The nanobody covered a surface of short strands, flanking helices and nearby loops on its target, an RCK N-terminal domain-containing protein from Bacteroidota. This surface offered exposed backbone, a small hydrophobic patch and several charged side chains. All structures and outcomes described here were predicted by a model, and none was measured experimentally.

Target sequence: MKKFEILLVVKSTAPVIEKLKNHNNINIHLANDEEQAIDQMSARNIDIIVYEGSADFSLRNKLKSLKTILRPDAEIVEYDERNLNALPDDLKMAMEKINSKYDGMPKFFEGPELD

Starting nanobody: QVQLQESGGGLVQAGDSLRLSCAASGRTDNLLTMGWFRQAPGKEREFVAGINLYDGNTHYADFVKGRFTISRDNVKNTVYLQMNSLKPEDTAVYYCAASAIYGISESPEEYDYWGQGTQVTVSS

Co-folded model of the target and the binder:
């Protein structure tokens, strides 16, 4: 069964993993910087790229550019580290956007565990 | 940019024990899972054991529960596979694998990096 592929671009601390680790409709991929993000986006079919809203301006712009080049159909979700509880709903909205974009195609990521 | 090096394989007799090691080097800071697969001649590569580097949880294939134990070095990027009560059917090339994906998968395609393998041969 296919799951949503989520790339977390975060520093060495990963409170986002703790928020998301028990969701069975996603696979969490970790990158600590842009070089690892390139590696993951090149090697994996990434559906959603998540980064911290307070991240370095340079990193934010590079991730947007990389998404356009490597995974143009991926969605970007910026989370506010001061309101991490909103992240699961933001991811659900991104998943719905991806699913509606591919309506009528043979690919489905939706399952009963979607939050 | 990640290299995995297995060691500890060899020829042993049925009933013997053997300990495999896998050392990870390079850009290892985003690795979340490490594990062991094996491949006997003419067979597909199959999952043996895995460990979640984030929380230390382990998972074993049904055929090896009770005989094999996966563990890690707390200060090094090294995992071990302790294999006890070896049987001739355990004869295979054992591969170390690592992933930046959270969670232990039995599917080889979920692993980003692979070692070159170490031969384990168990004679009767």
């Amino acid at each position: 069964m296919k799951k949503f592929e989520i790339l977390l671009v975060v520093k060495s601390t990963a409170p986002v993993i703790e928020k998301l680790k028990n969701h069975n409709n996603i696979n969490i991929h970790l990158a600590n910087d842009e070089e690892q993000a390139i590696d993951q986006m090149s090697a994996r079919n990434i559906d959603i790229i998540v980064y911290e809203g307070s991240a370095d301006f340079s990193l934010r712009n590079k991730l947007k550019s990389l998404k356009t080049i490597l995974r143009p159909d991926a969605e970007i979700v910026e989370y506010d580290e001061r309101n991490l509880n909103a992240l699961p709903d933001d991811l659900k909205m991104a998943m719905e956007k991806i699913n509606s974009k591919y309506d009528g195609m043979p690919k489905f990521f939706e399952g009963p565990e979607l939050d | 940019q990640v290299q995995l090096q297995e060691s500890g394989g060899g020829l042993v007799q049925a009933g013997d024990s053997l300990r495999l090691s896998c050392a990870a080097s390079g850009r290892t800071d985003n690795l979340l899972t490490m594990g062991w697969f094996r491949q006997a001649p003419g067979k597909e590569r199959e999952f043996v054991a895995g460990i979640n580097l984030y929380d230390g949880n382990t998972h074993y294939a049904d055929f090896v529960k009770g005989r094999f134990t996966i563990s890690r070095d707390n200060v090094k990027n090294t995992v071990y596979l302790q294999m006890n009560s070896l049987k001739p059917e355990d004869t295979a090339v054992y591969y170390c694998a690592a992933s930046a994906i959270y969670g232990i998968s039995e599917s080889p395609e979920e692993y980003d990096y692979w070692g070159q393998g170490t031969q384990v041969t168990v004679s009767s």

Numbering runs sequentially along each chain rather than by an antibody scheme, and residues are the nanobody's unless assigned to the target. Each mutant was compared with the parent sequence, the best design up to that point.

## Mutant 1

Methionine was placed at both Asp29 and Leu32 in CDR1. The aspartate had hydrogen-bonded to target Asn32 and Gln36, and the leucine had rested against target Ile17 and Leu30. The mutant scored far below the parent sequence and could not be placed reliably on the target. Neither substitution could be blamed individually.

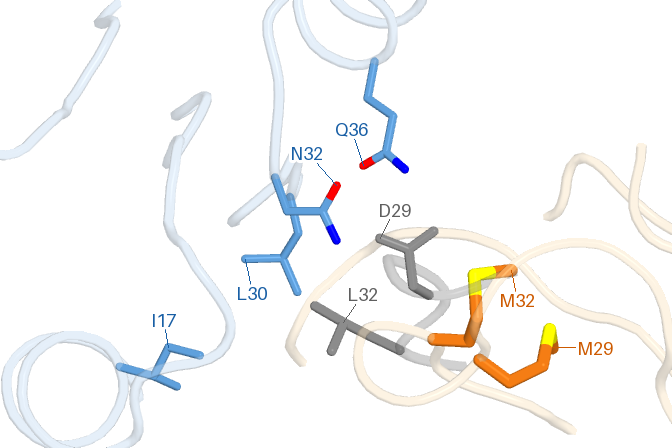
Methionines in place of Asp29 and Leu32, with old side chains gray, new ones orange, and target Ile17, Leu30, Asn32 and Gln36 blue. Dashes in these pictures mark polar contacts in a single prediction; only those that persist from model to model count as bonds in the text.

## Mutant 2

Asparagine was put in place of Tyr102 in CDR3, which had lain against target Ile17, Lys21 and Ile28 and paired backbones with the last. The modelled interface deteriorated sharply, leaving no dependable binding orientation. A small polar side chain probably could not cover this largely nonpolar patch.

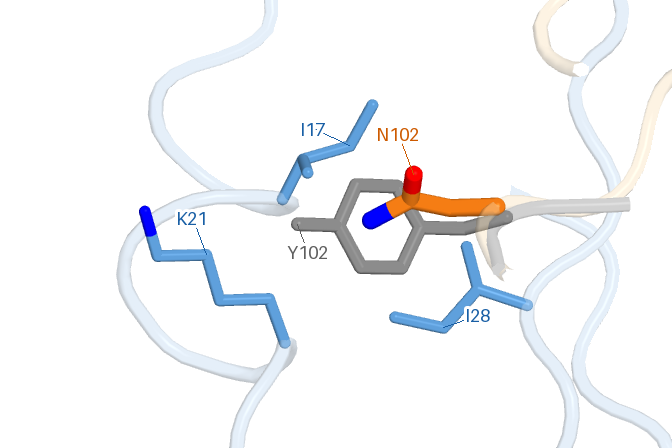
Asparagine in place of Tyr102, overlaid on the parent pose beside target Ile17, Lys21 and Ile28.

## Mutant 3

This mutant carried glutamine in place of Gly103, which had made no lasting contact. The modelled interface improved, and the mutant became the parent sequence. Gln103 leaned on target Asn27 and hydrogen-bonded to the backbone of target Ile28, plausibly extending the hold of CDR3 along that strand.

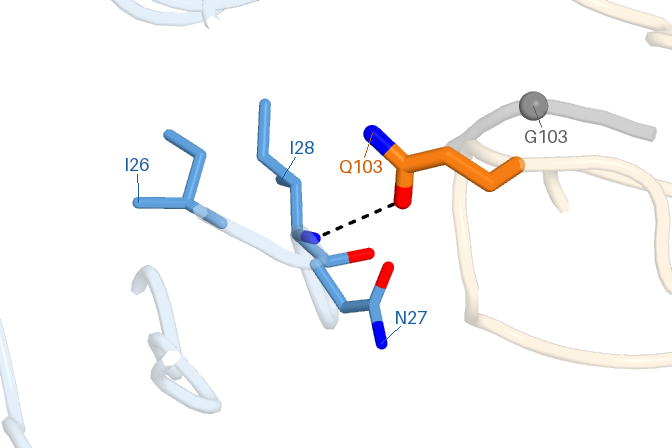
Glutamine in place of Gly103, with target Ile26, Asn27 and Ile28.

## Mutant 4

Valine stood in place of Asn30, which had nestled against target Leu30 and Gln36, hydrogen-bonding to the leucine's backbone and to the glutamine. The result scored far below the parent sequence. Val30 only grazed target Gln40, and the nanobody shifted, with Arg27 trading salt bridges to target Asp33 and Glu35 for one to target Asp39. The amide's hydrogen bonds had probably anchored CDR1.

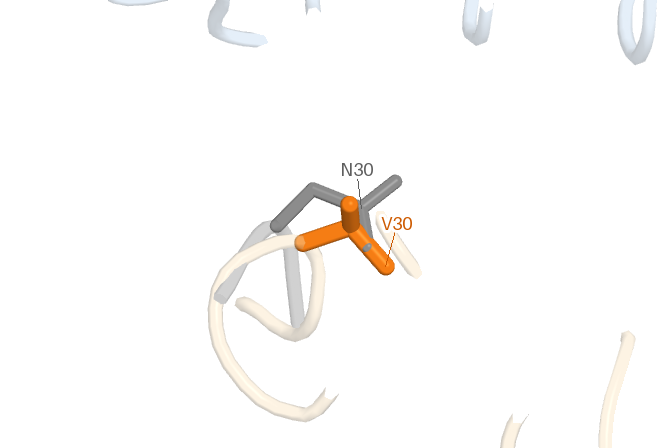
Valine in place of Asn30, with the parent overlaid on the mutant's pose.

## Mutant 5

Tryptophan was introduced in place of Glu110, whose backbone had hydrogen-bonded to target Arg44. This mutant scored above the parent sequence and replaced it. Trp110 kept that bond and lay against target Glu5 and Arg44, while Asp29 and Tyr54 gained hydrogen bonds. Both the broader contact and the removal of a negative charge near target Glu5 may have helped.

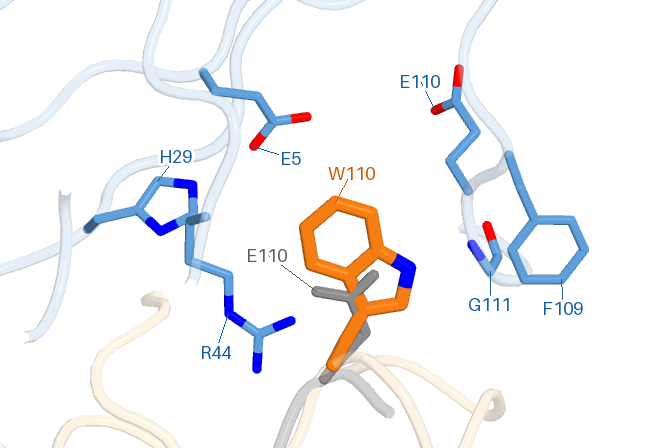
Tryptophan in place of Glu110, with target residues including Glu5, His29 and Arg44.

## Mutant 6

With glutamate in place of Pro108, which had no steady partner on the target, the modelled interface was essentially unchanged, and the parent sequence stayed. Glu108 found no partner either, which probably explained the indifference.

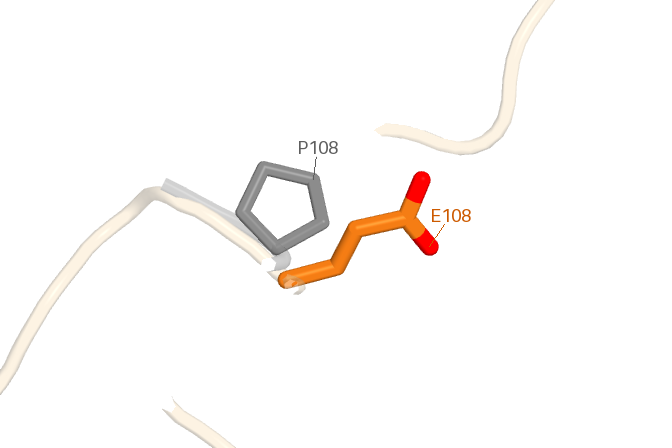
Glutamate in place of Pro108.

## Mutant 7

Tryptophan in place of Tyr102 was combined with histidine in place of Tyr111. Tyr102 had covered target Ile17, Lys21 and Ile28, whereas Tyr111 had only brushed target Arg44. The modelled interface deteriorated. Both new residues kept these contacts, but Leu32 lost target Ile17, and Tyr54 lost its bond to the backbone of target Ala14. The larger ring may have crowded its neighbours, although the histidine could also have been responsible.

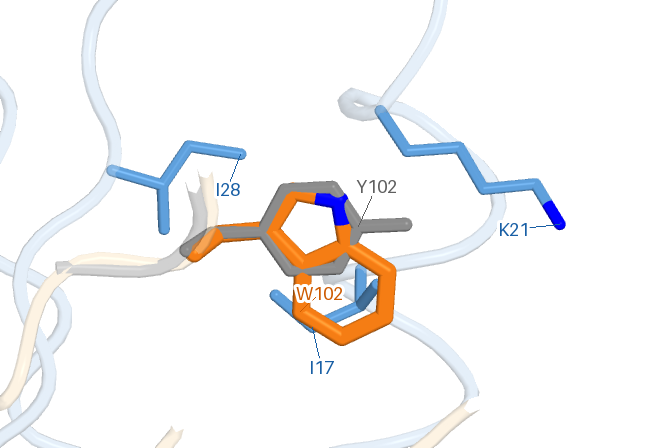
Tryptophan in place of Tyr102, with target Ile17, Lys21 and Ile28.

## Mutant 8

Phenylalanine was tested in place of Glu109, another residue bonded through its backbone to target Arg44. It scored about level with the parent sequence and was not kept. The bond survived, and the ring reached target Glu110, Gly111 and Pro112. Asp29 lost its bonds to target Asn32, perhaps offsetting the added packing.

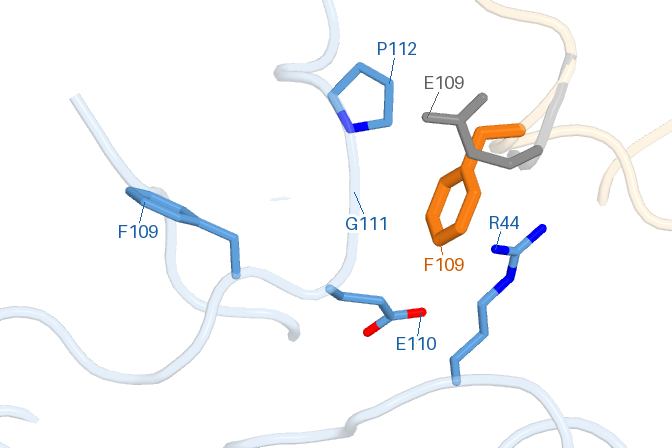
Phenylalanine in place of Glu109, with target residues including Arg44, Gly111 and Pro112.

## Mutant 9

Phenylalanine in place of Tyr102 removed the hydroxyl from the ring covering target Ile17, Lys21 and Ile28. The modelled interface held steady, and tyrosine was retained. Phe102 preserved the packing and backbone pairing, suggesting that the ring mattered more than its hydroxyl.

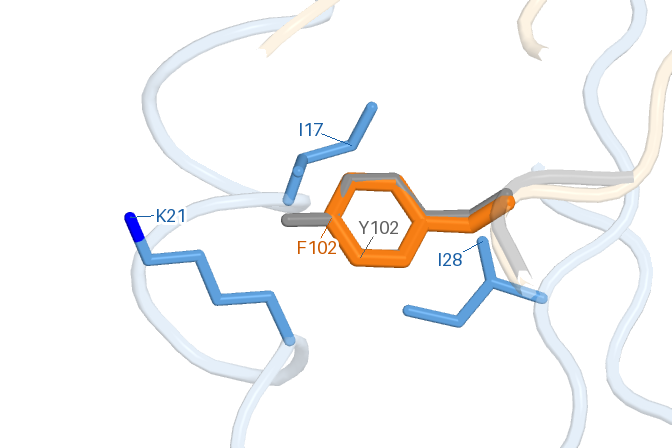
Phenylalanine in place of Tyr102, with target Ile17, Lys21 and Ile28.

## Mutant 10

Serine was put in place of Ala100, which had paired backbones with target Leu30. The mutant scored on a par with the parent sequence and was set aside. Ser100 kept the pairing and added a hydrogen bond to target Gln40, possibly worth little more than the bonds to water it would replace.

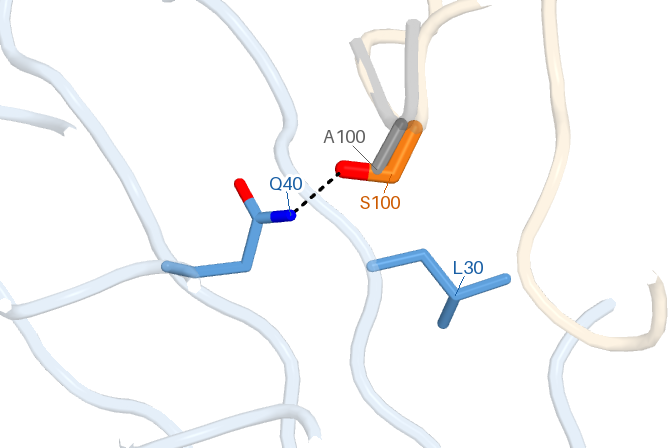
Serine in place of Ala100, with target Leu30 and Gln40.

## Mutant 11

Lysine in place of Asp112 reversed the charge of a residue salt-bridged to target Arg44. The modelled interface neither improved nor deteriorated appreciably, and aspartate stayed. Lys112 bridged to target Asp39 instead, so one ion pair apparently compensated for the other.

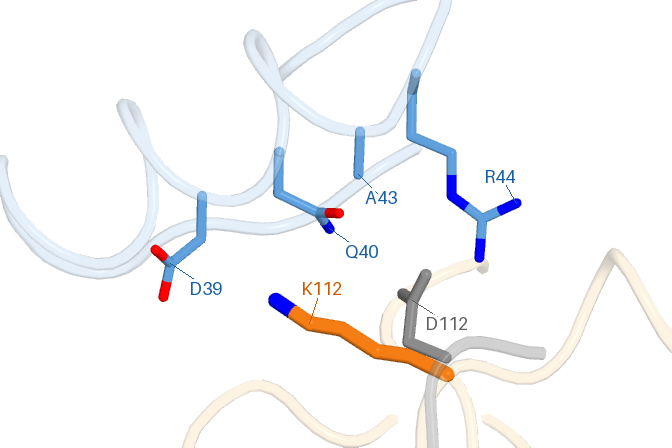
Lysine in place of Asp112, with target Asp39, Gln40, Ala43 and Arg44.

## Mutant 12

This mutant had lysine in place of Asn30, the hydrogen-bond partner of target Leu30 and Gln36. The modelled interface deteriorated greatly. Lys30 still touched target Gln36 but made neither bond, probably being too long to fit where the amide had sat.

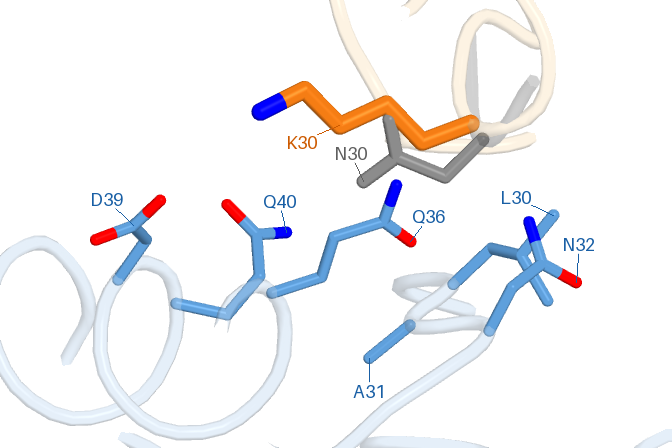
Lysine in place of Asn30, with target residues including Leu30 and Gln36.

## Mutant 13

Leucine in place of Ile101 accompanied arginine in place of Trp110. The isoleucine had contacted target His29, and the tryptophan target Glu5 and Arg44. The pair scored above the parent sequence, and both were carried forward. Leu101 touched target Asn27 and His29, while Arg110 formed a salt bridge with target Glu5 and kept the backbone bond to target Arg44. The gain could have come from the wider packing, the complementary charge or both.

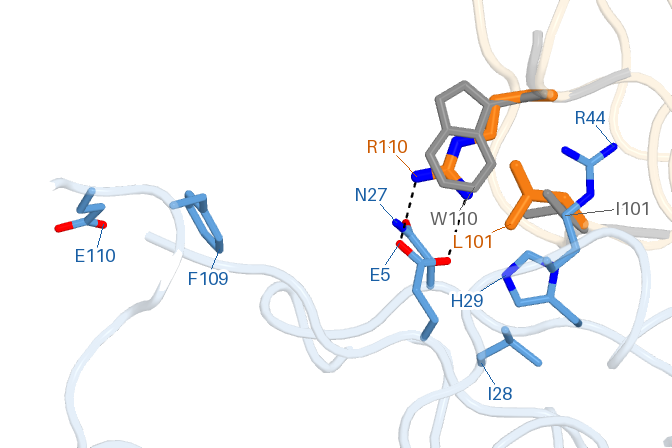
Leucine in place of Ile101 and arginine in place of Trp110, with target residues including Glu5, Asn27, His29 and Arg44.

## Mutant 14

Arginine in place of Leu101 was paired with aspartate in place of Glu109. The leucine had lain against target Asn27 and His29, and the glutamate's backbone had bonded to target Arg44. The mutant scored below the parent sequence. Those contacts persisted, but Arg110 lost its bonds to target Glu5 and Arg44. Either substitution might have disturbed that part of CDR3.

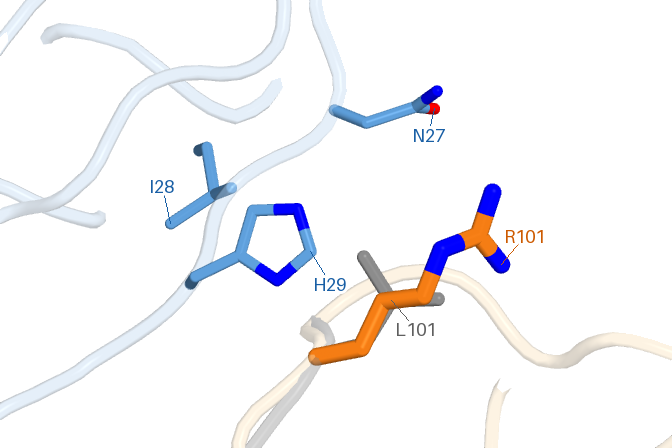
Arginine in place of Leu101, with target Asn27, Ile28 and His29.

## Mutant 15

Tyrosine stood in place of Asp29, which had contacted target Asn32 and Gln36, and asparagine in place of Tyr102, which had covered target Ile17, Lys21 and Ile28. The modelled interface deteriorated severely, and no convincing arrangement emerged. Asn102 alone had done likewise in an earlier parent, so losing that ring was probably sufficient.

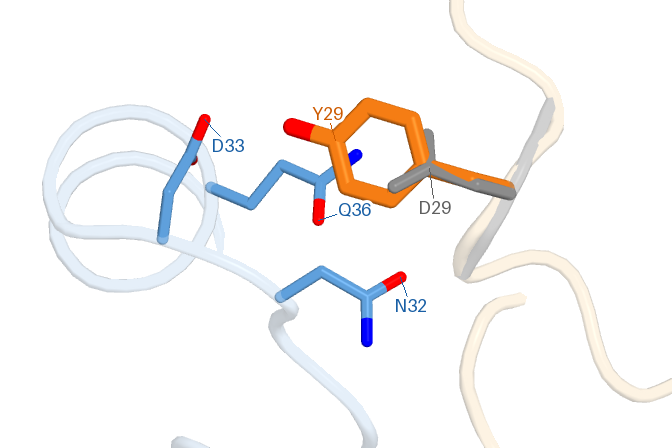
Tyrosine in place of Asp29, overlaid on the parent pose beside target Asn32, Asp33 and Gln36.

## Mutant 16

Serine was introduced in place of Asp29, which had touched target Asn32 and hydrogen-bonded to target Gln36. It scored much like the parent sequence and was not adopted. Ser29 hydrogen-bonded to both residues, suggesting that a negative charge was unnecessary here.

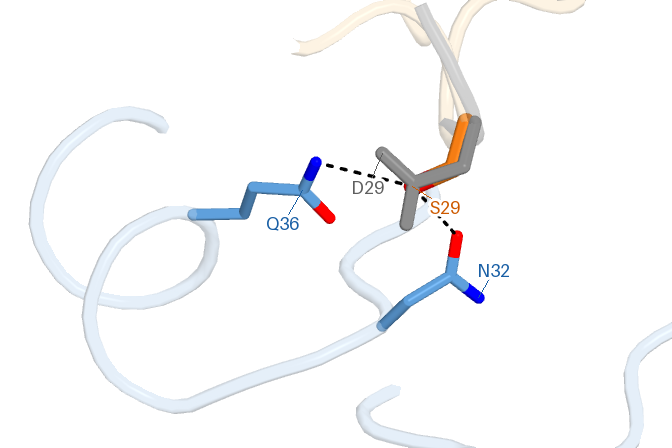
Serine in place of Asp29, with target Asn32 and Gln36.

## Mutant 17

Asparagine in place of Asp29 neutralized the same contact with target Asn32 and Gln36. The modelled interface was comparable, and the parent sequence remained. Asn29 also hydrogen-bonded to both, consistent with a site that accepted several small polar residues.

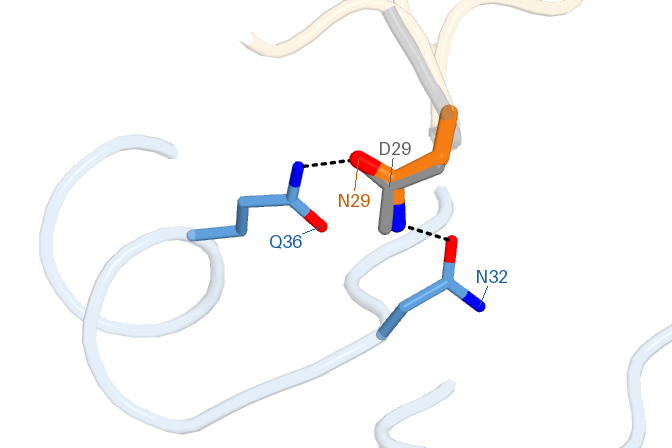
Asparagine in place of Asp29, with target Asn32 and Gln36.

## Mutant 18

Isoleucine was tested in place of Arg110, which had bonded to target Glu5 and Arg44. It scored below the parent sequence. The backbone bond to target Arg44 remained, but the salt bridge vanished. Unlike arginine or tryptophan, isoleucine was apparently too short to reach target Glu5.

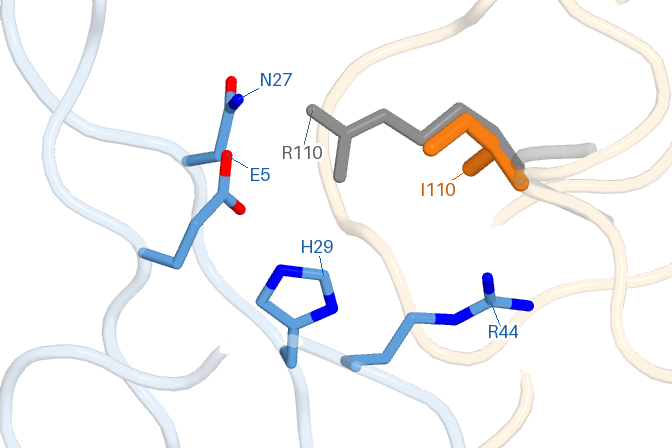
Isoleucine in place of Arg110, with target Glu5, Asn27, His29 and Arg44.

## Mutant 19

Aspartate was put in place of Asn30, whose amide had hydrogen-bonded to target Gln36 and the backbone of target Leu30. The mutant scored far below the parent sequence. Asp30 still touched both residues but bonded to neither. Aspartate has nearly the same shape yet is charged and lacks a side-chain donor, so the site probably required the amide itself.

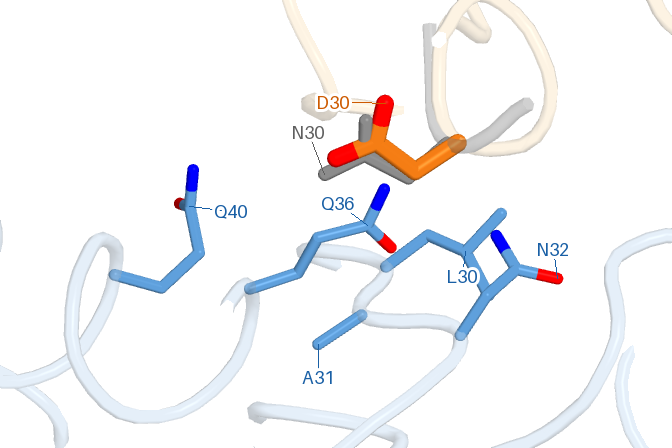
Aspartate in place of Asn30, with target residues including Leu30 and Gln36.

## The resulting design

Mutant 13 was the best overall and scored far above the starting nanobody, with a confidently predicted interface. It carried leucine in place of Ile101, glutamine in place of Gly103 and arginine in place of Glu110.

Final sequence: QVQLQESGGGLVQAGDSLRLSCAASGRTDNLLTMGWFRQAPGKEREFVAGINLYDGNTHYADFVKGRFTISRDNVKNTVYLQMNSLKPEDTAVYYCAASALYQISESPERYDYWGQGTQVTVSS

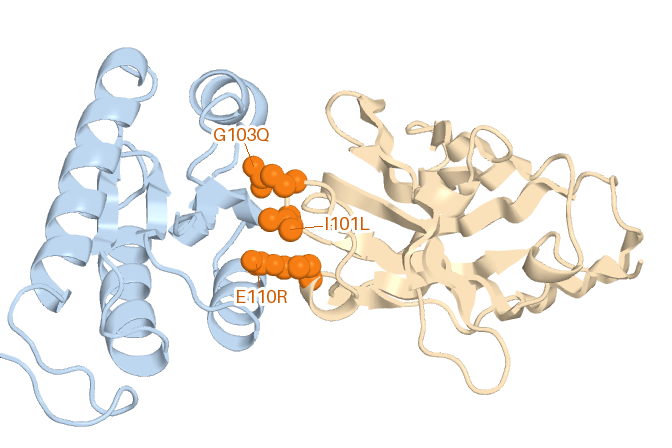
The final complex, with the target pale blue, the nanobody pale orange and the substituted side chains as orange spheres.

The predictions favored a binder with two anchors: Asn30, hydrogen-bonding to target Leu30 and Gln36, and tyrosine or phenylalanine at position 102, covering target Ile17, Lys21 and Ile28. Positions 100 and 102 paired backbones with the target strand, supported by an aliphatic residue at 101 and glutamine at 103. Position 110 favored a long side chain able to reach target Glu5, with arginine present in the best design.

Small polar residues were interchangeable at position 29, and the single substitutions at 100, 108, 109 and 112 made little difference. The predictions argued most strongly against replacing Asn30, even with aspartate, or exchanging the ring at 102 for a small polar group, and they also disfavored glutamate or isoleucine at 110.